Student: The target is thioredoxin from Entomospira, a small redox protein. Where does this antibody Fv sit on it?

Target: MVKHLTKETFQAAIDEDKLTMVDFWAEWCGPCRMLGPVLDDIAKTMSDKVSVCKVNTDLEQELAMRYNISSIPCVIYFRKGEALRASLGFKPKENFVKEIDELLGK

Starting Fv: VH: QVQLVQSGSELKKPGASVRISCKASGYTSTGYTLNWVRQAPGQGLEWMGWINGYTGRPTYAQAFTGRFVFSLDTSVNTAYLQINSLEAGDTAVYYCARHDFDTTEPFAYWGQGTLVTVSS VL: QSALTQPPSASGSPGQSVTISCTGTSSDVVLIDLVSWYQQHPGSAPKLIIYEASNRASGVPDRFSGSKSGNTASLTVSGLQAEDEADYYCSSLDLSIGQVFGGGTKLTVL

Predicted complex (target, then binder):
């Protein structure tokens, strides 16, 4: 299930040993809305490999500023608090599956 | 097609202010960010920050958090860069630029640049 | 902080290949994954040629290619032509600082 993070819950989510992907998005962003179903599918079908999270950049402006989110949608991959990779813009599921597998060492 | 057209060159004295415009055409009304980039004579490109085209909220690079102000006038599809208390070191070409959100191409569109010259 | 380092100059003869490097700090693997390359002719605005390290922007000839290895991205211009003489900048998103540009490389076609 996709988790919606706030400034209060963000650090705990990215500190996990499990790979966590965080989608930085906004309501006004058309490509962000197109990405939602793709991330829902990944959260459903790859829950053993990756935790899927979202941050609304309009509600969580401090988080967006912390990571200099100047282009959305922006998906950042984390593990143990460390940013490992970022993916910009709408992408189909296959792109994310490839990135997830690479980060897991496959 | 997306075009960014900037206002003409400016000659100013130290202590004055300047406002550079960047008029956009060819967009639909989706919220696009607009970036500002500075290039001093003979120097490289320096990112100044961006403004959220939907919310109007600016983000400034650390070096530009004081005298530089980004703003929008959505009624004329125009972004502005205002530089207050001009210094000789502000002499540069100032570009507006934006990403292509459909293709994810960063800084896919650039204005032609506005030369600001600050001299006594 | 996450600077991108480029050589100040590069050169090659017509028809040959030139490679320009863009190196971040050793901890900036994310920075290198997102590298874009811009071409700037004198008096003109920069033009995007490569993004996400290896993707060609729309309309860019396939003689321009990008790659990455470790904390270094590379731009290769093959089949050099006179119009390739320009300044080339790498850029990326540094998650802690914002957008960054390399110092630029002046490419001369001999």
């Amino acid at each position: 299930m996709v988790k919606h993070l706030t400034k209060e819950t963000f650090q705990a989510a990215i500190d996990e040993d499990k790979l966590t992907m965080v989608d930085f998005w906004a309501e006004w962003c058309g490509p962000c809305r197109m990405l939602g179903p793709v991330l829902d599918d990944i959260a459903k079908t790859m829950s053993d490999k990756v935790s899927v999270c979202k941050v609304n950049t309009d509600l969580e402006q401090e988080l967006a500023m912390r990571y200099n989110i100047s282009s959305i949608p922006c998906v950042i991959y984390f593990r143990k608090g460390e940013a490992l990779r970022a993916s910009l813009g709408f992408k189909p599921k296959e792109n994310f599956v490839k990135e997830i597998d690479e980060l897991l060492g496959k | 097609q997306v075009q960014l057209v900037q206002s003409g060159s400016e000659l100013k004295k130290p202590g004055a202010s300047v406002r550079i415009s960047c008029k956009a055409s060819g967009y639909t009304s989706t919220g696009y960010t607009l970036n500002w980039v500075r290039q001093a004579p003979g120097q490289g490109l320096e990112w100044m920050g961006w403004i959220n085209g939907y919310t109007g909220r600016p983000t400034y690079a650390q070096a530009f958090t004081g005298r530089f102000v980004f703003s929008l006038d959505t009624s004329v599809n125009t972004a502005y860069l205002q530089i207050n208390s001009l210094e000789a070191g502000d002499t540069a070409v100032y570009y507006c630029a934006r990403h292509d959100f459909d293709t994810t191409e960063p800084f896919a569109y650039w204005g032609q640049g506005t030369l600001v010259t600050v001299s006594s | 902080q996450s600077a991108l380092t480029q050589p100040p100059s590069a050169s090659g003869s017509p028809g040959q290949s030139v490679t320009i490097s863009c190196t971040g700090t050793s901890s900036d693997v994310v920075l290198i994954d997102l590298v874009s390359w811009y071409q700037q002719h004198p008096g003109s605005a920069p033009k995007l040629i490569i993004y996400e390290a290896s993707n060609r922007a729309s309309g860019v000839p396939d003689r321009f290619s990008g790659s990455k290895s470790g904390n270094t991205a590379s731009l290769t211009v093959s089949g050099l032509q006179a119009e390739d003489e320009a300044d080339y900048y790498c850029s990326s998103l540094d998650l802690s600082i914002g957008q960054v540009f390399g110092g630029g490389t002046k490419l001369t076609v001999l």

Tutor: It covers loops in and around the active site, plus neighboring strands and helix edges. Every structure and binding effect here comes from a model's predictions, not from measurement. Binder residues are marked VH or VL, all others are the target's, and numbering is sequential along each chain.

Student: What happens in the first trial, with VL p.Asp33His and VL p.Ser96Arg?

Tutor: The pair is predicted to boost binding and becomes the running best, the base for subsequent mutations. In CDR-L1, VL His33 rests against Arg85, replacing a salt bridge. In CDR-L3, VL Arg96 keeps serine's backbone hydrogen bond to Asn68. These contacts don't readily explain the gain.

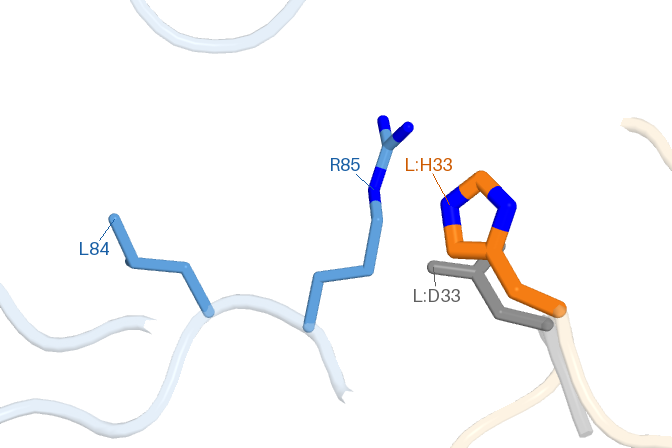
VL p.Asp33His beside Leu84 and Arg85, with the old side chain gray, the new one orange and target residues blue. The close-ups each come from a single predicted structure, whose polar contacts are dashed; the discussion ignores those that don't recur across predictions.

Student: How about VH p.Tyr54Glu with VL p.Leu31Tyr?

Tutor: That is a predicted loss, so both are dropped. VH Glu54 in CDR-H2 still meets Trp28, while VL Tyr31 lies against Arg85 and Ala86, where leucine only grazed Ala86. A carboxylate may suit tryptophan's ring less than tyrosine does, but either mutation could be responsible.

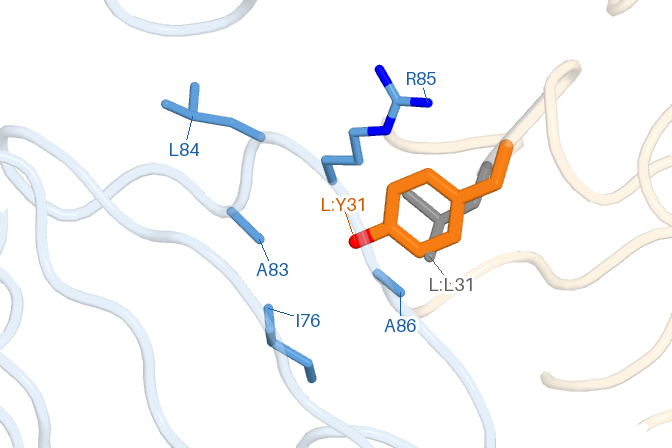
VL p.Leu31Tyr with Ile76 and the stretch from Ala83 to Ala86.

Student: And VL p.Val29Pro alone?

Tutor: It is computed to be favorable and is kept. Valine had no stable contact, whereas proline reaches Leu84, and neighboring VL Val30 gains contact with Arg85 and Ala86. Proline restricts the backbone, which may shape CDR-L1 to fit this strand.

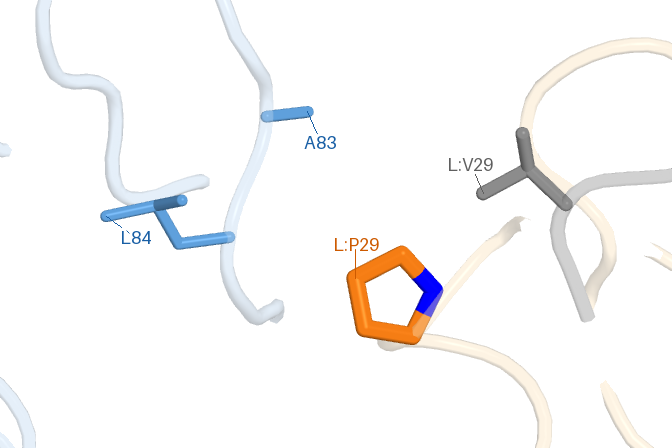
VL p.Val29Pro near Ala83 and Leu84, with the old binder overlaid on the new pose.

Student: What comes of combining VH p.Tyr54His, VH p.Asp102Ser, VL p.Leu31Met and VL p.His33Asp?

Tutor: They are predicted to diminish binding, and none is retained. VH His54 stays on Trp28, and VH position 102 remains without a lasting contact. VL Met31 reaches Arg85 and Ala86, and VL Asp33 restores the salt bridge to Arg85. However, VL Pro29 leaves Leu84, and VL Val30 leaves Arg85 and Ala86, perhaps outweighing those additions.

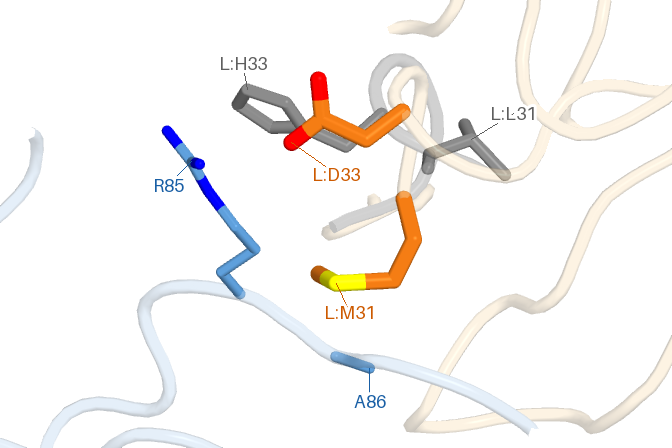
VL p.His33Asp and VL p.Leu31Met beside Arg85 and Ala86.

Student: What about VL p.Val30Asp with VL p.Ile97Gln?

Tutor: This pair is computed to be unfavorable and is discarded. VL Asp30 trades packing against Arg85 and Ala86 for a salt bridge to Arg85, while VL position 97 still only brushes Asn68. Charged groups must shed water to pair, so the bridge may not repay the lost nonpolar contact.

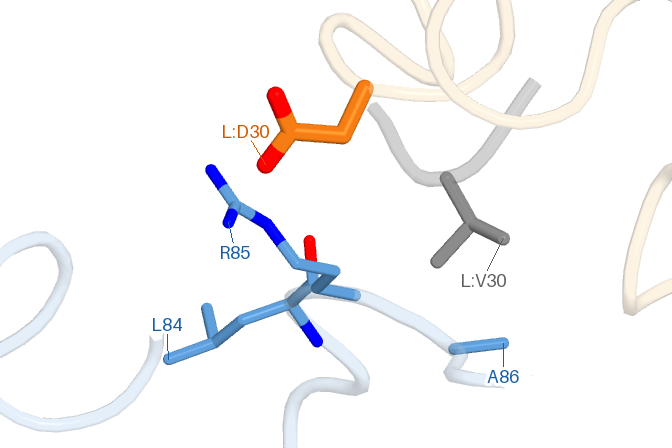
VL p.Val30Asp with Leu84, Arg85 and Ala86.

Student: How does VL p.Leu95Phe fare?

Tutor: It gives a predicted loss, so leucine stays. Phenylalanine preserves the backbone hydrogen bond to Asn68 and the Ile76 contact, and adds Ala83 and Ala86. Meanwhile, Leu84 passes from VL Pro29 to VL Val30, suggesting that the larger ring disturbs CDR-L1.

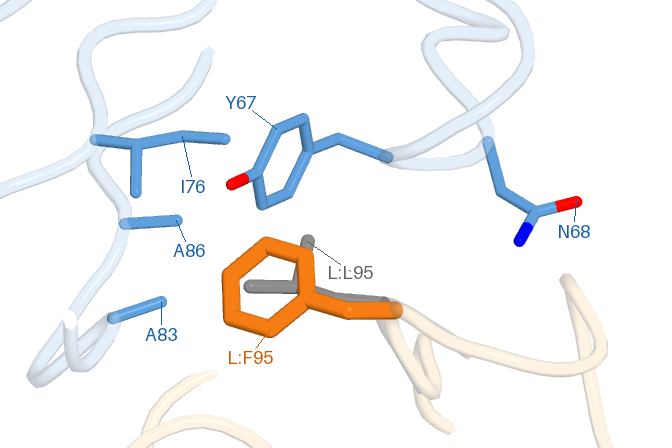
VL p.Leu95Phe among Tyr67, Asn68, Ile76, Ala83 and Ala86.

Student: And VL p.Leu34Met?

Tutor: Binding is predicted to diminish, and the running best stands. Leucine in CDR-L1 touches both Ala86 and Leu88, but methionine holds only Leu88. A branched side chain probably fills this nonpolar spot better than a flexible, linear one.

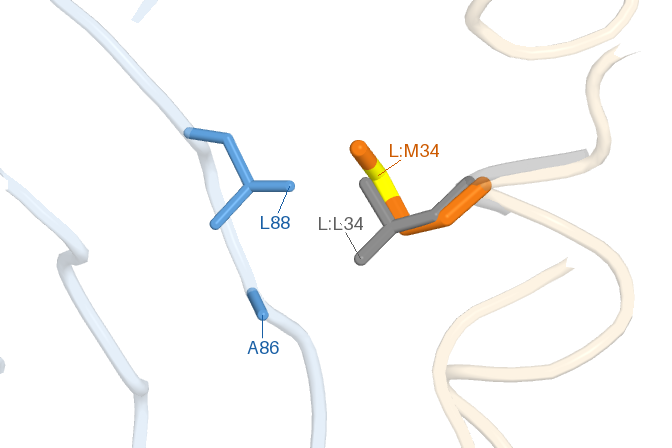
VL p.Leu34Met beside Ala86 and Leu88.

Student: What if VL p.Leu95Phe comes with VH p.Tyr54Gln?

Tutor: Predicted binding is about unchanged, and neither is kept. VL Phe95 again adds Ala83 and Ala86, while VL Pro29 and VL Val30 lose strand contacts. VH Gln54 stays against Trp28, and VH Tyr32 now meets Ile69, Ser70 and Ser71. Those VH changes may offset phenylalanine's cost.

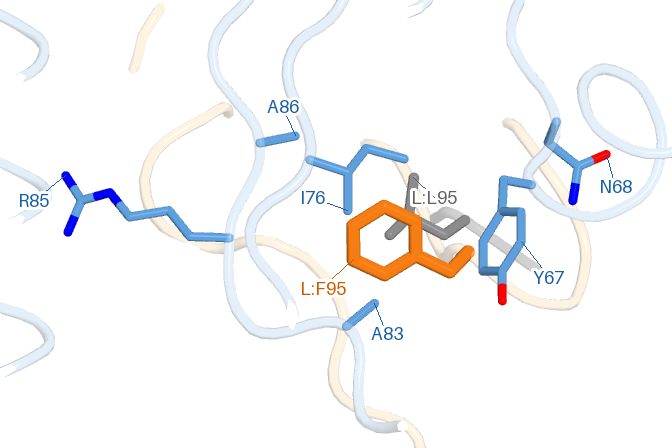
VL p.Leu95Phe with nearby residues including Asn68, Ile76, Ala83 and Ala86.

Student: What do VH p.Gly31Asp and VL p.Gln99Trp do?

Tutor: They bring a predicted gain and join the running best. VH Asp31 in CDR-H1 just skims Trp28. VL Trp99 in CDR-L3 hydrogen-bonds to Ser70 and leans on Leu88, where glutamine had no consistent partner. VL Val30 shifts from Ala86 to Leu84, and VH Thr33 loses its bond to Ser70's backbone. Tryptophan's donor group and broad ring plausibly suit this mixed surface, though its effect isn't isolated.

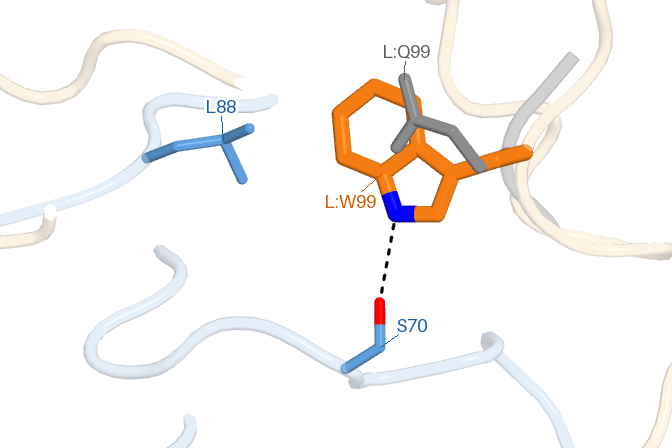
VL p.Gln99Trp with Ser70 and Leu88.

Student: And VL p.Pro29Val together with VL p.Trp99Gln?

Tutor: The predicted loss is large, so neither reversion is adopted. VL position 29 releases Leu84, VL position 99 releases Ser70 and Leu88, and VL Val30 leaves the strand. VL His33 gains a hydrogen bond to Ala86's backbone, but VL Asp28 approaches the similarly charged Glu82. This supports the proline and tryptophan jointly.

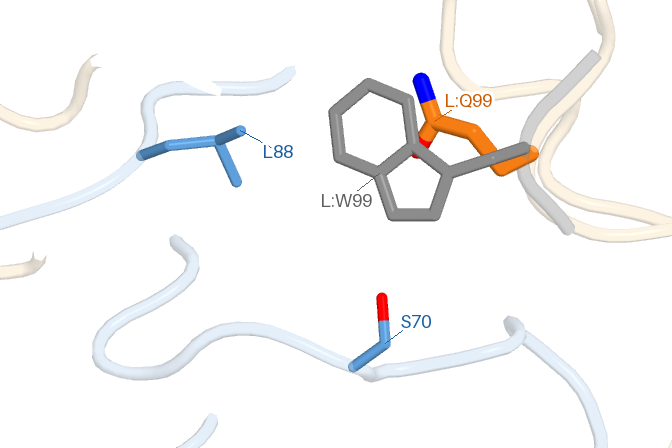
VL p.Trp99Gln with Ser70 and Leu88.

Student: What is the effect of VH p.Asn52Gly?

Tutor: It is predicted to diminish binding sharply and is dropped. Asparagine in CDR-H2 sits against Trp28, and glycine has no side chain to replace it. New contacts from VH Thr33 to Ser70 and VH Trp50 to Ile69 don't compensate. The likely cost is lost packing, possibly with a looser loop.

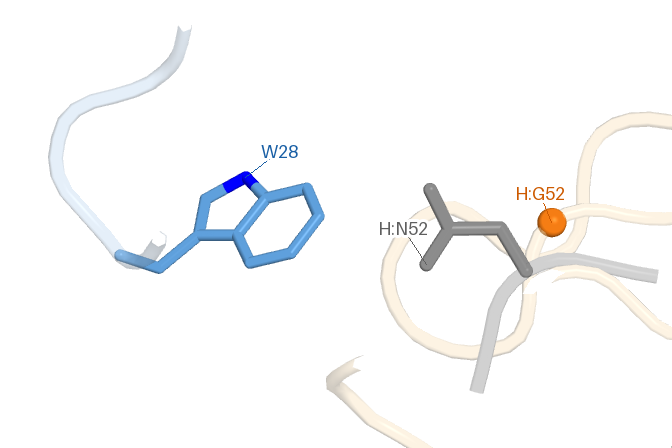
VH p.Asn52Gly beside Trp28.

Student: How about VH p.Tyr54Met, VH p.His99Ser, VL p.His33Trp and VL p.Gly98His?

Tutor: The set is computed to be strongly unfavorable and is discarded. The original residues touch Trp28, Ser71, Arg85 and, faintly, Asn68, respectively. The variant cannot be placed reliably on the target, so its contacts offer no explanation.

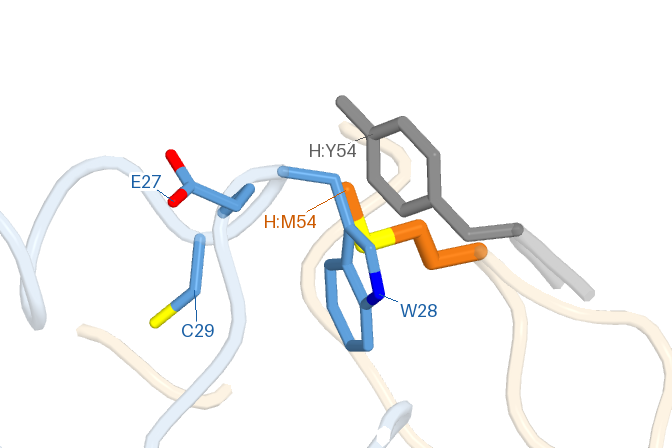
VH p.Tyr54Met near Glu27, Trp28 and Cys29, with the variant overlaid on the earlier design's pose.

Student: What about VH p.Tyr54His with VL p.Glu52Tyr?

Tutor: A large predicted loss rules that pair out. VH His54 maintains contact with Trp28. In CDR-L2, VL Tyr52 lies against Leu88 and Lys91 and hydrogen-bonds to Leu88's backbone, but glutamate's salt bridge to Lys91 disappears. VL Val30 also loses Ala83. The missing charge pair is a plausible cause, though not a proven one.

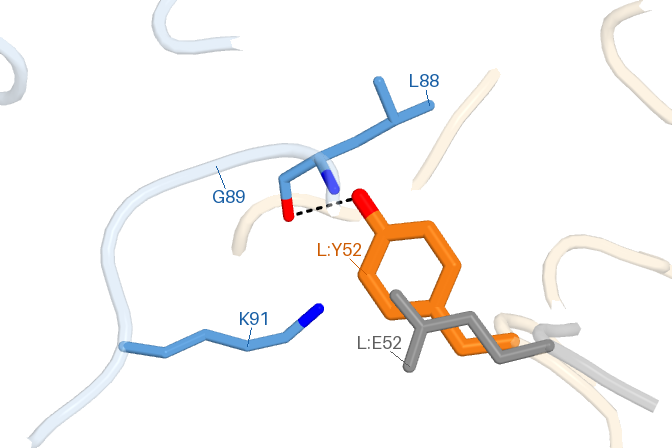
VL p.Glu52Tyr with Leu88, Gly89 and Lys91.

Student: And VH p.Asn52Tyr, VH p.Tyr54His, VL p.His33Gly and VL p.Gly98Ala?

Tutor: They are computed to be roughly neutral, leaving the running best in place. Both new VH residues touch Trp28, and VH Tyr52 adds a hydrogen bond to Ile69's backbone. VL Ala98 settles against Asn68, while VL Gly33 gives up Arg85. Elsewhere, VH Asp31 and VH Thr33 gain bonds to the target's backbone, but VL Trp99 loses Ser70 and Leu88. The changes seem to cancel.

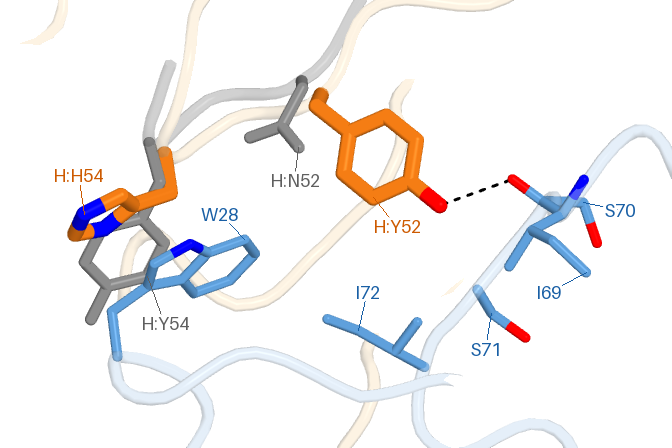
VH p.Asn52Tyr and VH p.Tyr54His with Trp28 and the loop from Ile69 to Ile72.

Student: What happens with VL p.Leu34Trp and VL p.Leu95Val?

Tutor: Binding is predicted to diminish greatly, so both leucines remain. VL Leu34 covers Ala86 and Leu88, and VL Leu95 covers Tyr67 and Ile76. Tryptophan might crowd one site and valine underfill the other, but without a dependable model of this complex, that is conjecture.

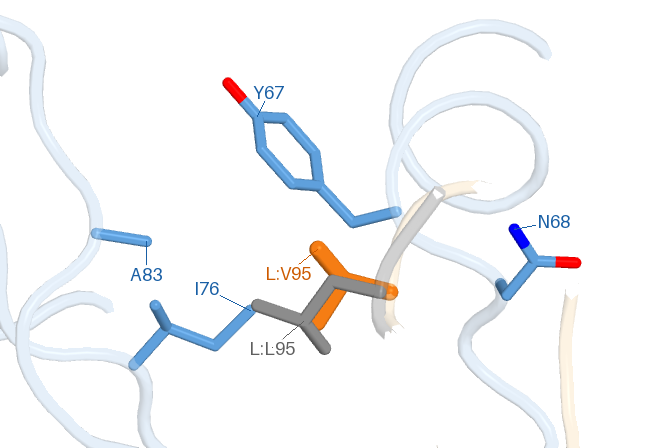
VL p.Leu95Val near Tyr67, Asn68, Ile76 and Ala83, with the variant overlaid on the earlier design's pose.

Student: How do VH p.Asp31Thr, VH p.Phe101His, VL p.Pro29Val and VL p.His33Asn fare?

Tutor: They produce a large predicted loss and are set aside. VH Thr31 still skims Trp28, and VH position 101 swaps a faint contact with Ile72 for one with target Pro31. VL Asn33 keeps Arg85 and bonds to Ala86's backbone. As with the earlier proline reversion, VL positions 29 and 30 lose their strand packing, which suggests that proline supports both.

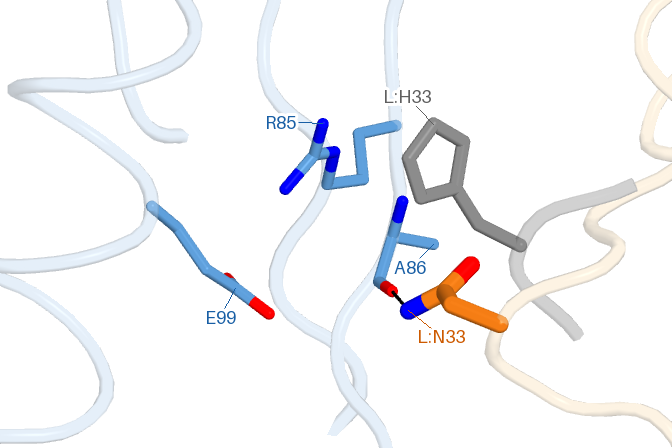
VL p.His33Asn with Arg85, Ala86 and Glu99.

Student: What about VH p.Trp50Phe, VH p.Tyr54His, VH p.His99Gln and VL p.Ile97Tyr?

Tutor: Together they are predicted to boost binding, and all carry forward. VH Gln99 in CDR-H3 keeps histidine's contact with Ser71 and adds a hydrogen bond, its flexible amide perhaps reaching the serine more easily. VH Phe50 still meets Ser70, VH His54 meets Trp28, and VL Tyr97 only grazes Asn68. VH Asp31 now presses on Trp28 and bonds to Gly30's backbone, and VH Thr33 touches Ser70. No single mutation can take the credit.

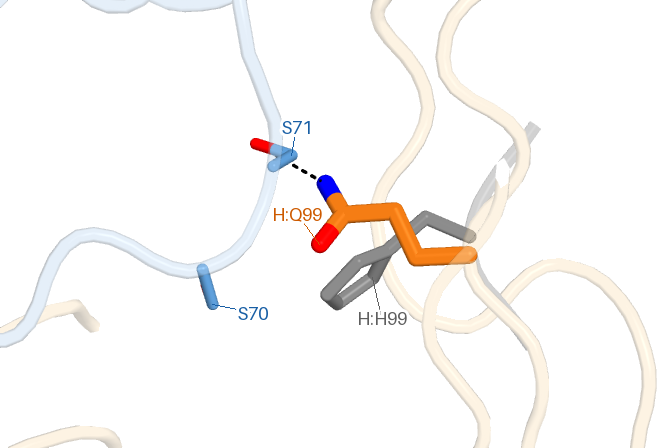
VH p.His99Gln beside Ser70 and Ser71.

Student: And VH p.Asp31Pro?

Tutor: It makes little predicted difference, so aspartate stays. Proline retains Trp28 but loses the bond to Gly30. Also gone are VH Asn52's contact with Trp28, VH Arg57's salt bridge to Asp58 and VH Gln99's bond to Ser71. The contacts don't explain why this costs so little.

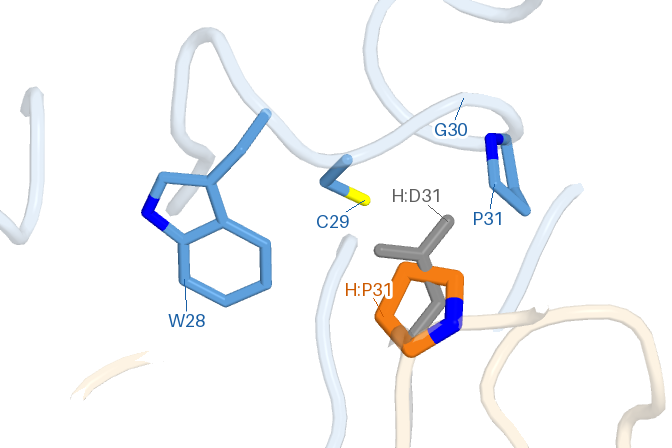
VH p.Asp31Pro with target residues Trp28, Cys29, Gly30 and Pro31.

Student: Which design is best overall?

Tutor: The one from the trial that introduces VH Gln99. It is predicted to bind far better than the start, with a confidently modelled interface. VH carries p.Gly31Asp, p.Trp50Phe, p.Tyr54His and p.His99Gln. VL carries p.Val29Pro, p.Asp33His, p.Ser96Arg, p.Ile97Tyr and p.Gln99Trp.

Its sequence: VH: QVQLVQSGSELKKPGASVRISCKASGYTSTDYTLNWVRQAPGQGLEWMGFINGHTGRPTYAQAFTGRFVFSLDTSVNTAYLQINSLEAGDTAVYYCARQDFDTTEPFAYWGQGTLVTVSS VL: QSALTQPPSASGSPGQSVTISCTGTSSDPVLIHLVSWYQQHPGSAPKLIIYEASNRASGVPDRFSGSKSGNTASLTVSGLQAEDEADYYCSSLDLRYGWVFGGGTKLTVL

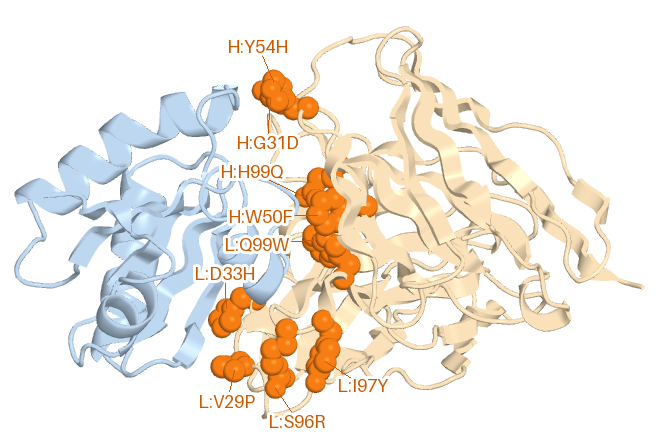
The whole final complex, with the target pale blue, the binder pale orange and side chains that differ from the start as orange spheres.

Student: So what does this target want from a binder?

Tutor: Along Ala83 to Leu88 and nearby Ile76, the predictions favor closely fitted nonpolar side chains: VL Pro29, VL Val30, VL Leu34 and VL Leu95. Around Trp28, they favor a VH position 52 side chain that reaches the ring, with VH Asp31, VH His54 and VH Phe101 packed alongside.

With less certainty, since these mutations come in groups, they favor hydrogen-bonding partners for Ser70 and Ser71, namely aromatic VL Trp99 and polar VH Gln99, and an acidic VL Glu52 facing Lys91. Asn68 is held by the backbone of VL positions 95 and 96.

They argue against glycine at VH position 52, replacing either of those VL leucines, and trading CDR-L1 packing for a salt bridge to Arg85. Added contacts bring no dependable predicted gain when they displace existing ones.